Student: The target is a bacterial S23 ribosomal protein: MEKRHQKLDVWRDAMTLVEVIYRLTAAFPSDEKFGLTAQLRRAAVSVPSNIAEGAARTSRTEYVRFLSIARGSLAEIDTQIEIARRLGYLPSDRDIDETVQKVFARLNALIKRLSSPPQES

The starting antibody Fv, numbered sequentially along each chain, is: VH: QVQLQQSGPRLVRPSQTLSLTCAISGDSITSSGRYWSWIRQSPSRGLEWLGRTGYFGRWLNDYAVSVKSRITVNPDTSRNQFTLQLNSVTPEDTALYYCARHGSGRRGLFGAFAYWGQGTLVTVSS VL: QSALTQPASVSGSPGQSITISCTGTSSDVGGPLFYSWYQQHPDKAPKVLLYEVSKRPSGVSSRFSGSKSGNTASLTISGLQAEDQADYHCSSVMVDSGAVFGGGTKLTVL

Here is the predicted structure of the unmutated complex.
């Protein structure tokens, strides 16, 4: 039986992002093992973790609060990817940026839906 | 016009240090966005990446786990070259050794070796 | 930990298309994201054919193409020619810092 968060596209995309970040950072210089590699992986794991925690709450206000924390971690990932690119650890391709933006878009849409009054038809 | 020219001995005795040099022309060892690697080739192991050095605002060095305890790759900015030192060699280190420019994401073929030296066959034997 | 597996040999006739596979594994995560391919004639250094799975450097014939599905990268040579007879190596960035090479594939043009 699937849990509530496992039915969310944003959680599934965030899990995919974690996998991509782990594969990508495996290629970073060994000097970064306890630096940028570790920081990126920690931030990546935080995204789906906070989505899941928010989804487990019964309050819409609490749900949005955890989703906002997840969005903050996603912004951290976005910055750390740009740092890695400028340091020369990543190819110039923007494929990972598209993955990050997809999660941003879904996260923002969910926060907006939970923060808005129900639409009447 | 990037060219890599190798030099060093062809015969090394067991337990000694294998030392090879790779001289760079048409590029600078301090250019950002690339690594300078050593790779060897043998019939039993095929191509085997050994280690690299690269300048990314600071010198970064990475070494293959199989040789990490015995290997050093050093840049020499004044001569625009880099060296391989492999300590405590055994006959299993007999191979054709190459230097190569190893692309990074800033300026090239990410993760690929586009420029290779001519190769140096090193025999480890008593 | 990480390894790249290639077939030991492949063969084809002039004009045919052939494909060489390269399958990556990892102990902790899925296979590598980026592969490169090299052609090596006897007594010569390897020459890069493809990087980042399917990108072709300037000067490399469009007969060489690359793809990836799951953990397996593929090099396809179309319109096989006698000069394509060589060893072919795949490589990827699979470990913390460097590169891993496959065992190589000997292509025989019949």
């Amino acid at each position: 039986m699937e849990k509530r968060h496992q039915k969310l596209d944003v959680w599934r995309d965030a899990m995919t992002l974690v996998e991509v970040i782990y594969r990508l950072t495996a290629a970073f210089p060994s000097d970064e093992k306890f630096g940028l590699t570790a920081q990126l992986r920690r931030a990546a794991v935080s995204v789906p973790s906070n989505i899941a925690e928010g989804a487990a709450r019964t309050s819409r206000t609490e749900y949005v609060r955890f989703l906002s924390i997840a969005r903050g971690s996603l912004a951290e990932i976005d910055t750390q990817i740009e740092i890695a690119r400028r340091l020369g650890y990543l190819p110039s391709d923007r494929d990972i940026d598209e993955t990050v933006q997809k999660v941003f878009a879904r996260l923002n849409a969910l926060i907006k839906r939970l923060s808005s009054p129900p639409q009447e038809s | 016009q990037v060219q890599l020219q190798q030099s060093g001995p062809r015969l090394v005795r067991p337990s000694q240090t294998l030392s090879l040099t790779c001289a760079i022309s048409g590029d600078s060892i301090t250019s950002s966005g690339r690594y300078w690697s050593w790779i060897r080739q043998s019939p039993s192991r095929g191509l085997e990446w050994l280690g690299r050095t690269g300048y990314f605002g600071r010198w970064l060095n990475d070494y293959a786990v199989s040789v990490k305890s015995r290997i050093t790759v050093n840049p020499d900015t004044s001569r625009n070259q880099f060296t391989l030192q492999l300590n405590s060699v055994t006959p299993e280190d007999t191979a054709l050794y190459y230097c190569a420019r190893h692309g990074s994401g800033r300026r090239g073929l990410f993760g690929a070796f586009a420029y290779w030296g001519q190769g140096t066959l090193v025999t480890v034997s008593s | 930990q990480s390894a790249l597996t290639q077939p030991a040999s492949v063969s084809g006739s002039p004009g045919q298309s052939i494909t060489i596979s390269c399958t990556g594994t990892s102990s902790d995560v899925g296979g590598p994201l980026f592969y490169s391919w090299y052609q090596q004639h006897p007594d010569k250094a390897p020459k890069v054919l493809l990087y980042e799975v399917s990108k072709r450097p300037s000067g490399v014939s469009s007969r060489f193409s690359g793809s990836k599905s799951g953990n397996t990268a593929s090099l396809t040579i179309s319109g096989l020619q006698a000069e394509d007879q060589a060893d072919y190596h795949c490589s990827s960035v699979m470990v913390d810092s460097g590169a891993v090479f496959g065992g190589g594939t000997k292509l025989t043009v019949l």

Where do they meet?

Tutor: Every structure and effect on binding here is computed, not measured. The heavy chain covers target P29 to E32 and the target loop from G88 to P91. The light chain lies along the target helix around R23, L24, A26 and A27, and also reaches P91.

Student: What does light-chain D96G do?

Tutor: It is predicted to weaken binding. This CDR-L3 aspartate makes a backbone hydrogen bond with target A26, and the mutant cannot be placed reliably. Glycine could make the same bond, so its flexibility may be the problem.

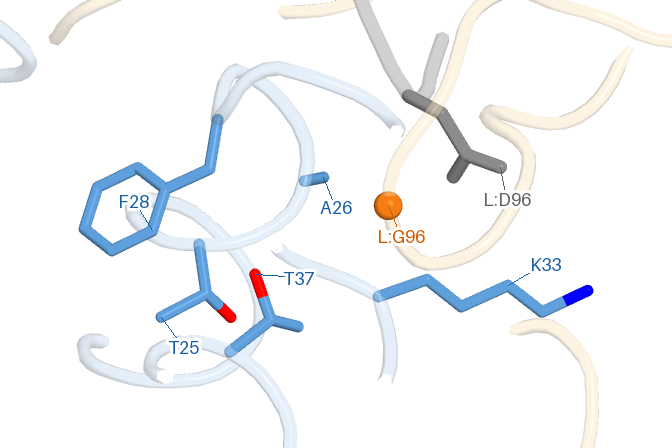
Light-chain D96G near target A26, with the old side chain gray, the new orange and target residues blue. Dashes in these pictures mark polar contacts in a single prediction; the text follows the consensus of the predictions, so the two can differ.

Student: And next door, light-chain V95D?

Tutor: Predicted affinity increases, and this becomes the working design. Either residue only grazes target A26, while light-chain V29 gains contact with target E19. Aspartate may suit a position with so little packing better than hydrophobic valine.

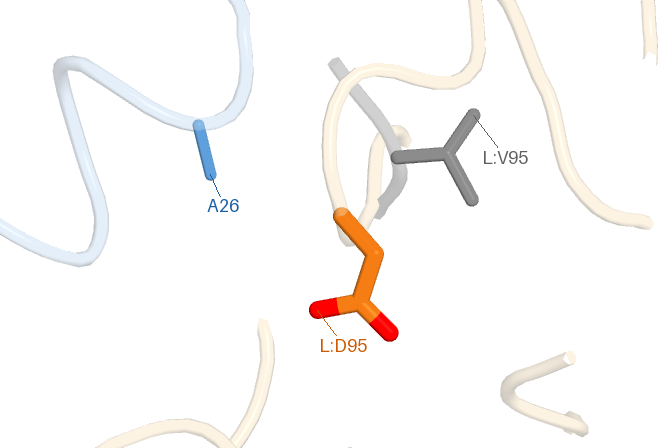
Light-chain V95D beside target A26.

Student: What about heavy-chain G105T with light-chain V29Y?

Tutor: Predicted affinity decreases sharply. The CDR-H3 glycine hydrogen-bonds to target G88, backbone to backbone, and the CDR-L1 valine rests against target E19 and Y22. The mutant has no dependable docking arrangement. Either larger side chain might crowd the interface.

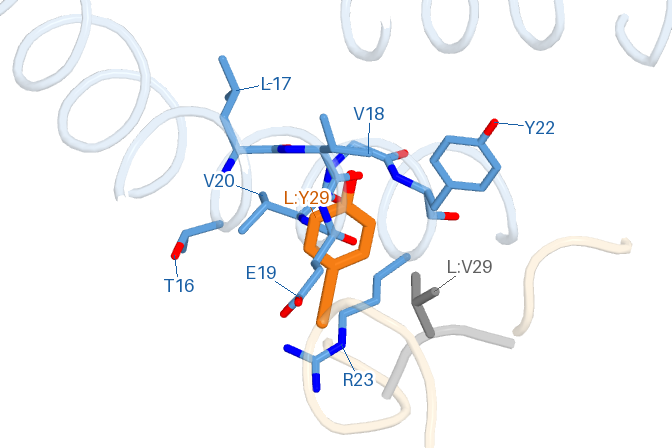
Light-chain V29Y overlaid on the working design's pose, near target E19 and Y22.

Student: How does light-chain P32G fare?

Tutor: It is predicted to weaken binding. The CDR-L1 proline has no lasting target contact, whereas glycine brushes target R23. Contacts appear elsewhere with target A26, A27 and S30, but light-chain V29 loses target E19. That exchange doesn't clearly explain the decline; perhaps proline usefully stiffens the loop.

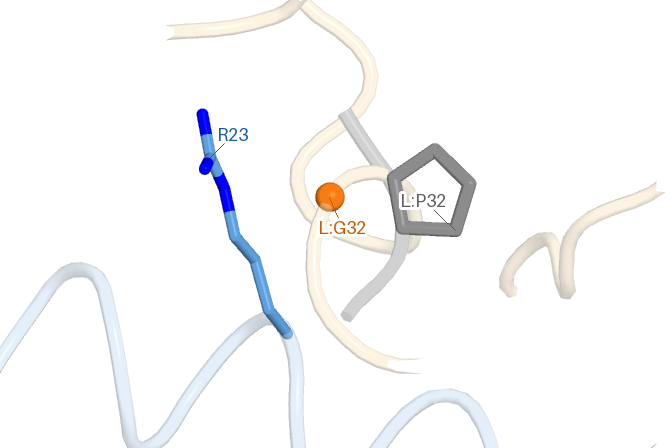
Light-chain P32G beside target R23.

Student: Suppose light-chain P32L is paired with heavy-chain R58F?

Tutor: The pair is predicted to weaken binding greatly. Heavy-chain R58, in CDR-H2, forms a salt bridge with target D31, which phenylalanine cannot do. The mutant's placement is uncertain, and losing the charge, the proline or both could be responsible.

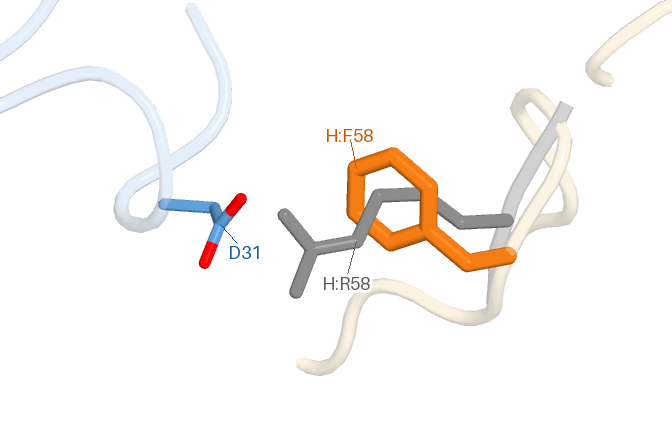
Heavy-chain R58F overlaid on the working design's pose, beside target D31.

Student: What happens with heavy-chain R52Y and S104G?

Tutor: There is a large decrease in predicted affinity, with no trustworthy bound model. R52 in CDR-H2 only skims target P29, as S104 in CDR-H3 does target G88. Such light contacts explain little, though either residue might support its loop's shape.

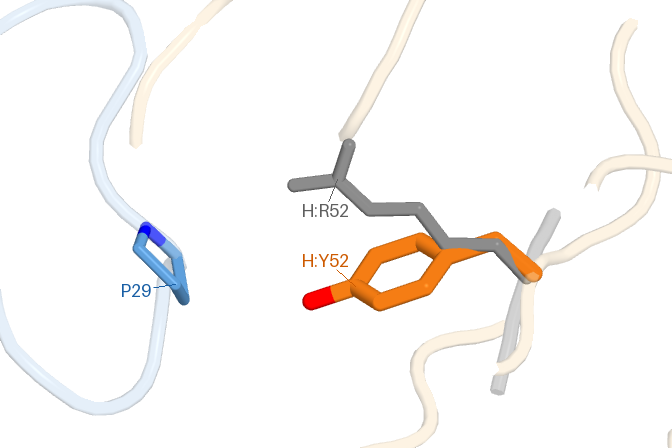
Heavy-chain R52Y near target P29.

Student: And heavy-chain G105S together with F110W?

Tutor: Predicted affinity decreases steeply. Both sit in CDR-H3, where the glycine bonds to target G88 and the phenylalanine nestles against target A27, Y89, L90 and P91. The mutant finds no convincing fit. Space may be tight, but the two effects cannot be separated.

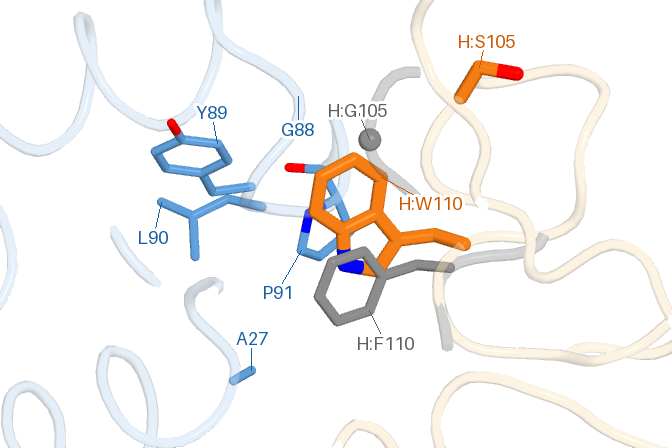
Heavy-chain G105S and F110W overlaid on the working design's pose, with target A27 and G88 to P91.

Student: What of heavy-chain Y35W with light-chain M94A?

Tutor: Together they are predicted to strengthen binding, and both enter the working design. In CDR-H1, tyrosine hardly reaches target P29, while tryptophan settles against it. In CDR-L3, methionine has no persistent contact, and alanine just meets target A26. A broad aromatic face suits proline's ring, a plausible explanation, although neither substitution is tested alone.

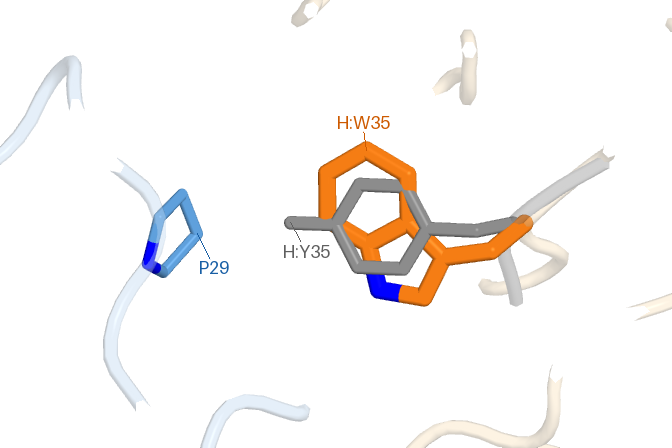
Heavy-chain Y35W beside target P29.

Student: What does light-chain Y35D do?

Tutor: It is predicted to weaken binding substantially. This CDR-L1 tyrosine makes no consistent target contact, and aspartate gains a salt bridge with target R23. However, the antibody shifts. Despite new contacts with target A27, F28 and Y89, heavy-chain R58 loses its salt bridge to target E32, heavy-chain L60 leaves target D31, and heavy-chain G105 loses its bond to target G88. The losses apparently outweigh the gains.

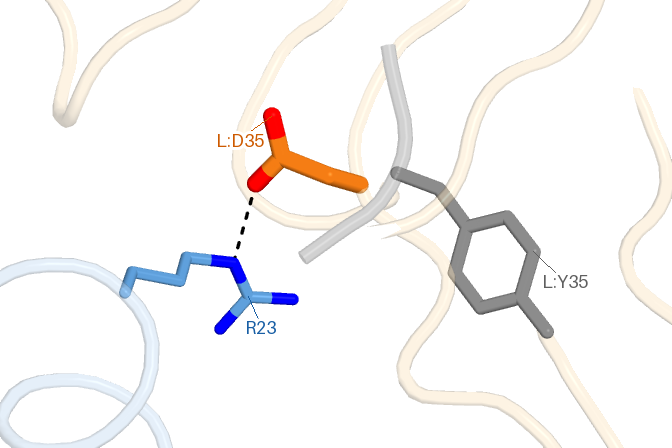
Light-chain Y35D near target R23, with the earlier binder overlaid on the mutant's pose.

Student: How about heavy-chain F110R alone?

Tutor: Predicted affinity decreases greatly. Phenylalanine lies against target Y89, L90 and P91, and with arginine no reliable complex emerges. This largely nonpolar patch probably offers little compensation for burying a charge.

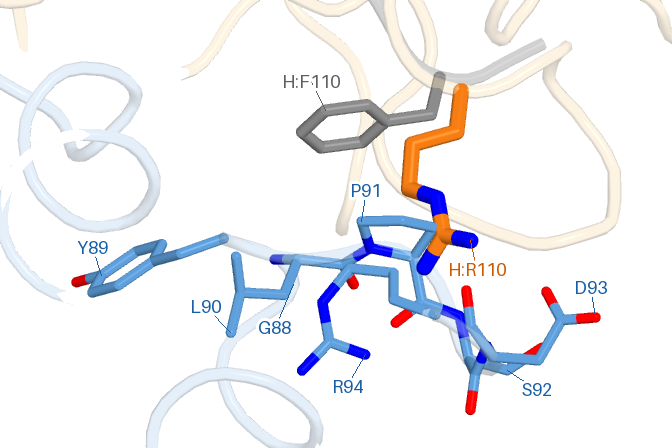
Heavy-chain F110R overlaid on the working design's pose, near target Y89, L90 and P91.

Student: And light-chain F34A combined with E52T?

Tutor: This mutant is predicted to weaken binding severely, and its position is unresolved. F34 in CDR-L1 presses against target L24 and P91. E52 in CDR-L2 also contacts P91, but sits near the similarly charged target D93. Any relief of that repulsion may be overwhelmed by lost packing.

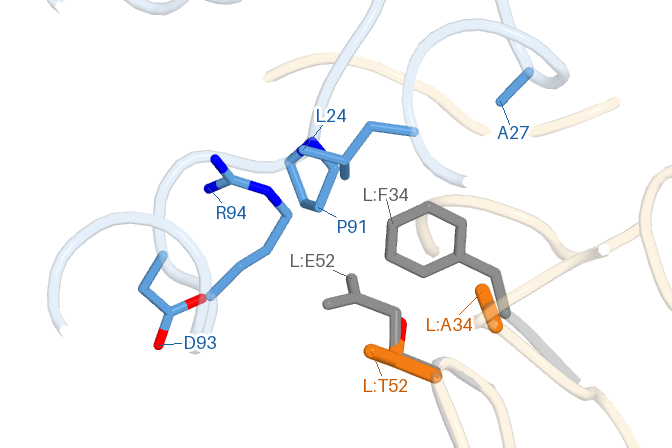
Light-chain F34A and E52T overlaid on the working design's pose, near target L24, P91 and D93.

Student: What about heavy-chain G105M by itself?

Tutor: A large decrease in predicted affinity follows. Methionine touches target G88, but the backbone hydrogen bond disappears. Heavy-chain R106 also loses target L87 and G88, although heavy-chain F56 gains target Y89. Glycine probably permits a close approach that side chains obstruct, which also fits the paired mutants carrying threonine or serine here.

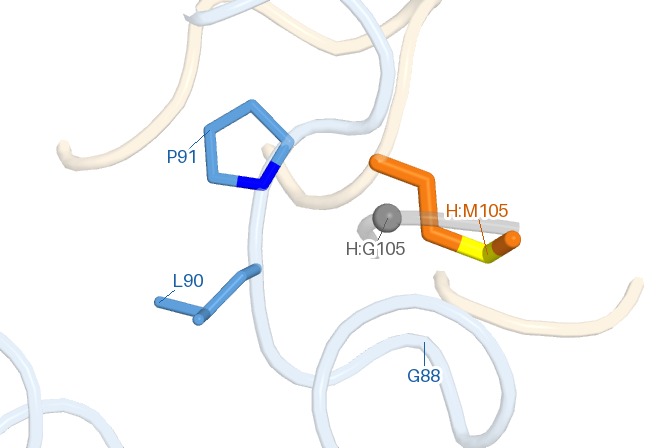
Heavy-chain G105M with target G88, L90 and P91.

Student: How does heavy-chain R107T compare?

Tutor: It is predicted to strengthen binding and joins the working design. Neither residue at this CDR-H3 position keeps contact with the target, so the contacts leave the gain unexplained.

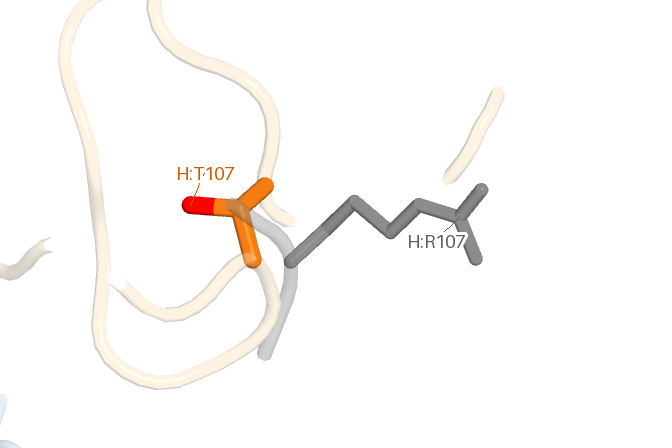
Heavy-chain R107T, with no target residue near enough to draw.

Student: What does light-chain Y35D do in this background?

Tutor: Predicted affinity again decreases sharply. Unlike tyrosine, aspartate pairs with target R23, and the antibody moves. Contacts form with target A27, S30 and P91, but heavy-chain L60 loses target D31, and heavy-chain N61 and G105 lose their hydrogen bonds to target S30 and G88. The tyrosine may help maintain the binding geometry indirectly.

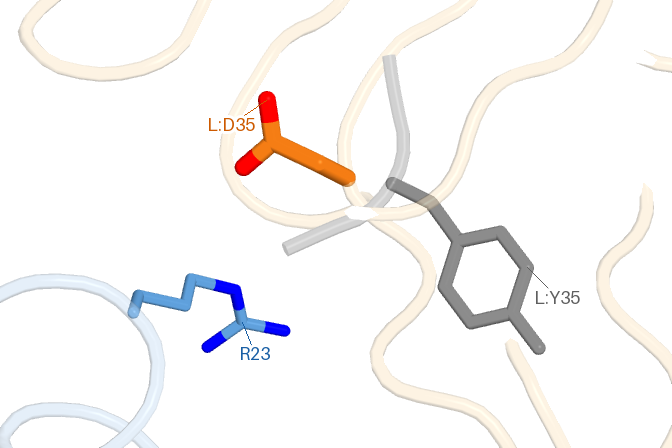
Light-chain Y35D beside target R23, with the working design overlaid on the mutant's pose.

Student: Which design is best overall?

Tutor: The one carrying heavy-chain Y35W and R107T with light-chain M94A and V95D. Its predicted affinity is far above the start's, and its interface, where light-chain D95 now forms a salt bridge with target R41, is modelled with moderate confidence.

Its sequence is: VH: QVQLQQSGPRLVRPSQTLSLTCAISGDSITSSGRWWSWIRQSPSRGLEWLGRTGYFGRWLNDYAVSVKSRITVNPDTSRNQFTLQLNSVTPEDTALYYCARHGSGRTGLFGAFAYWGQGTLVTVSS VL: QSALTQPASVSGSPGQSITISCTGTSSDVGGPLFYSWYQQHPDKAPKVLLYEVSKRPSGVSSRFSGSKSGNTASLTISGLQAEDQADYHCSSVADDSGAVFGGGTKLTVL

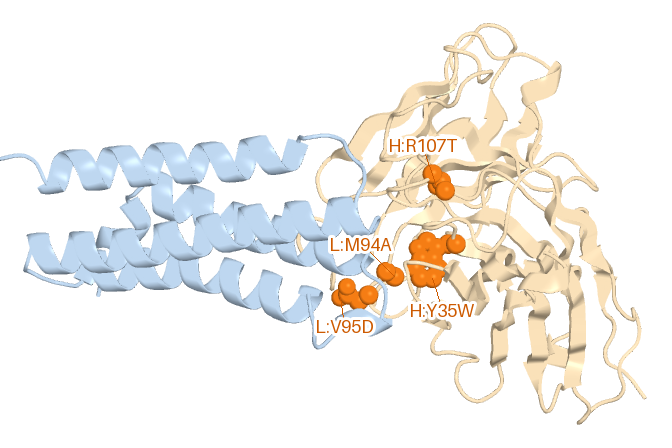
The final complex, with the target pale blue, the binder pale orange and side chains that differ from the start as orange spheres.

Student: So what does this target want from a binder?

Tutor: The predictions favor glycine at heavy-chain 105, bonded to the backbone of target G88, and aromatic rings on the nonpolar patches: heavy-chain F110 against target Y89 to P91, light-chain F34 against target L24 and P91, and heavy-chain W35 against target P29. They also favor positive heavy-chain R58 beside target D31 and E32, though the evidence for F34, W35 and R58 comes from paired substitutions. Around that core, they prefer light-chain D95, D96, P32 and Y35, and heavy-chain T107.

They disfavor bulk at heavy-chain 105, positive charge at heavy-chain 110, glycine at light-chain 32 or 96, and a salt bridge to target R23 that comes at the cost of established heavy-chain contacts.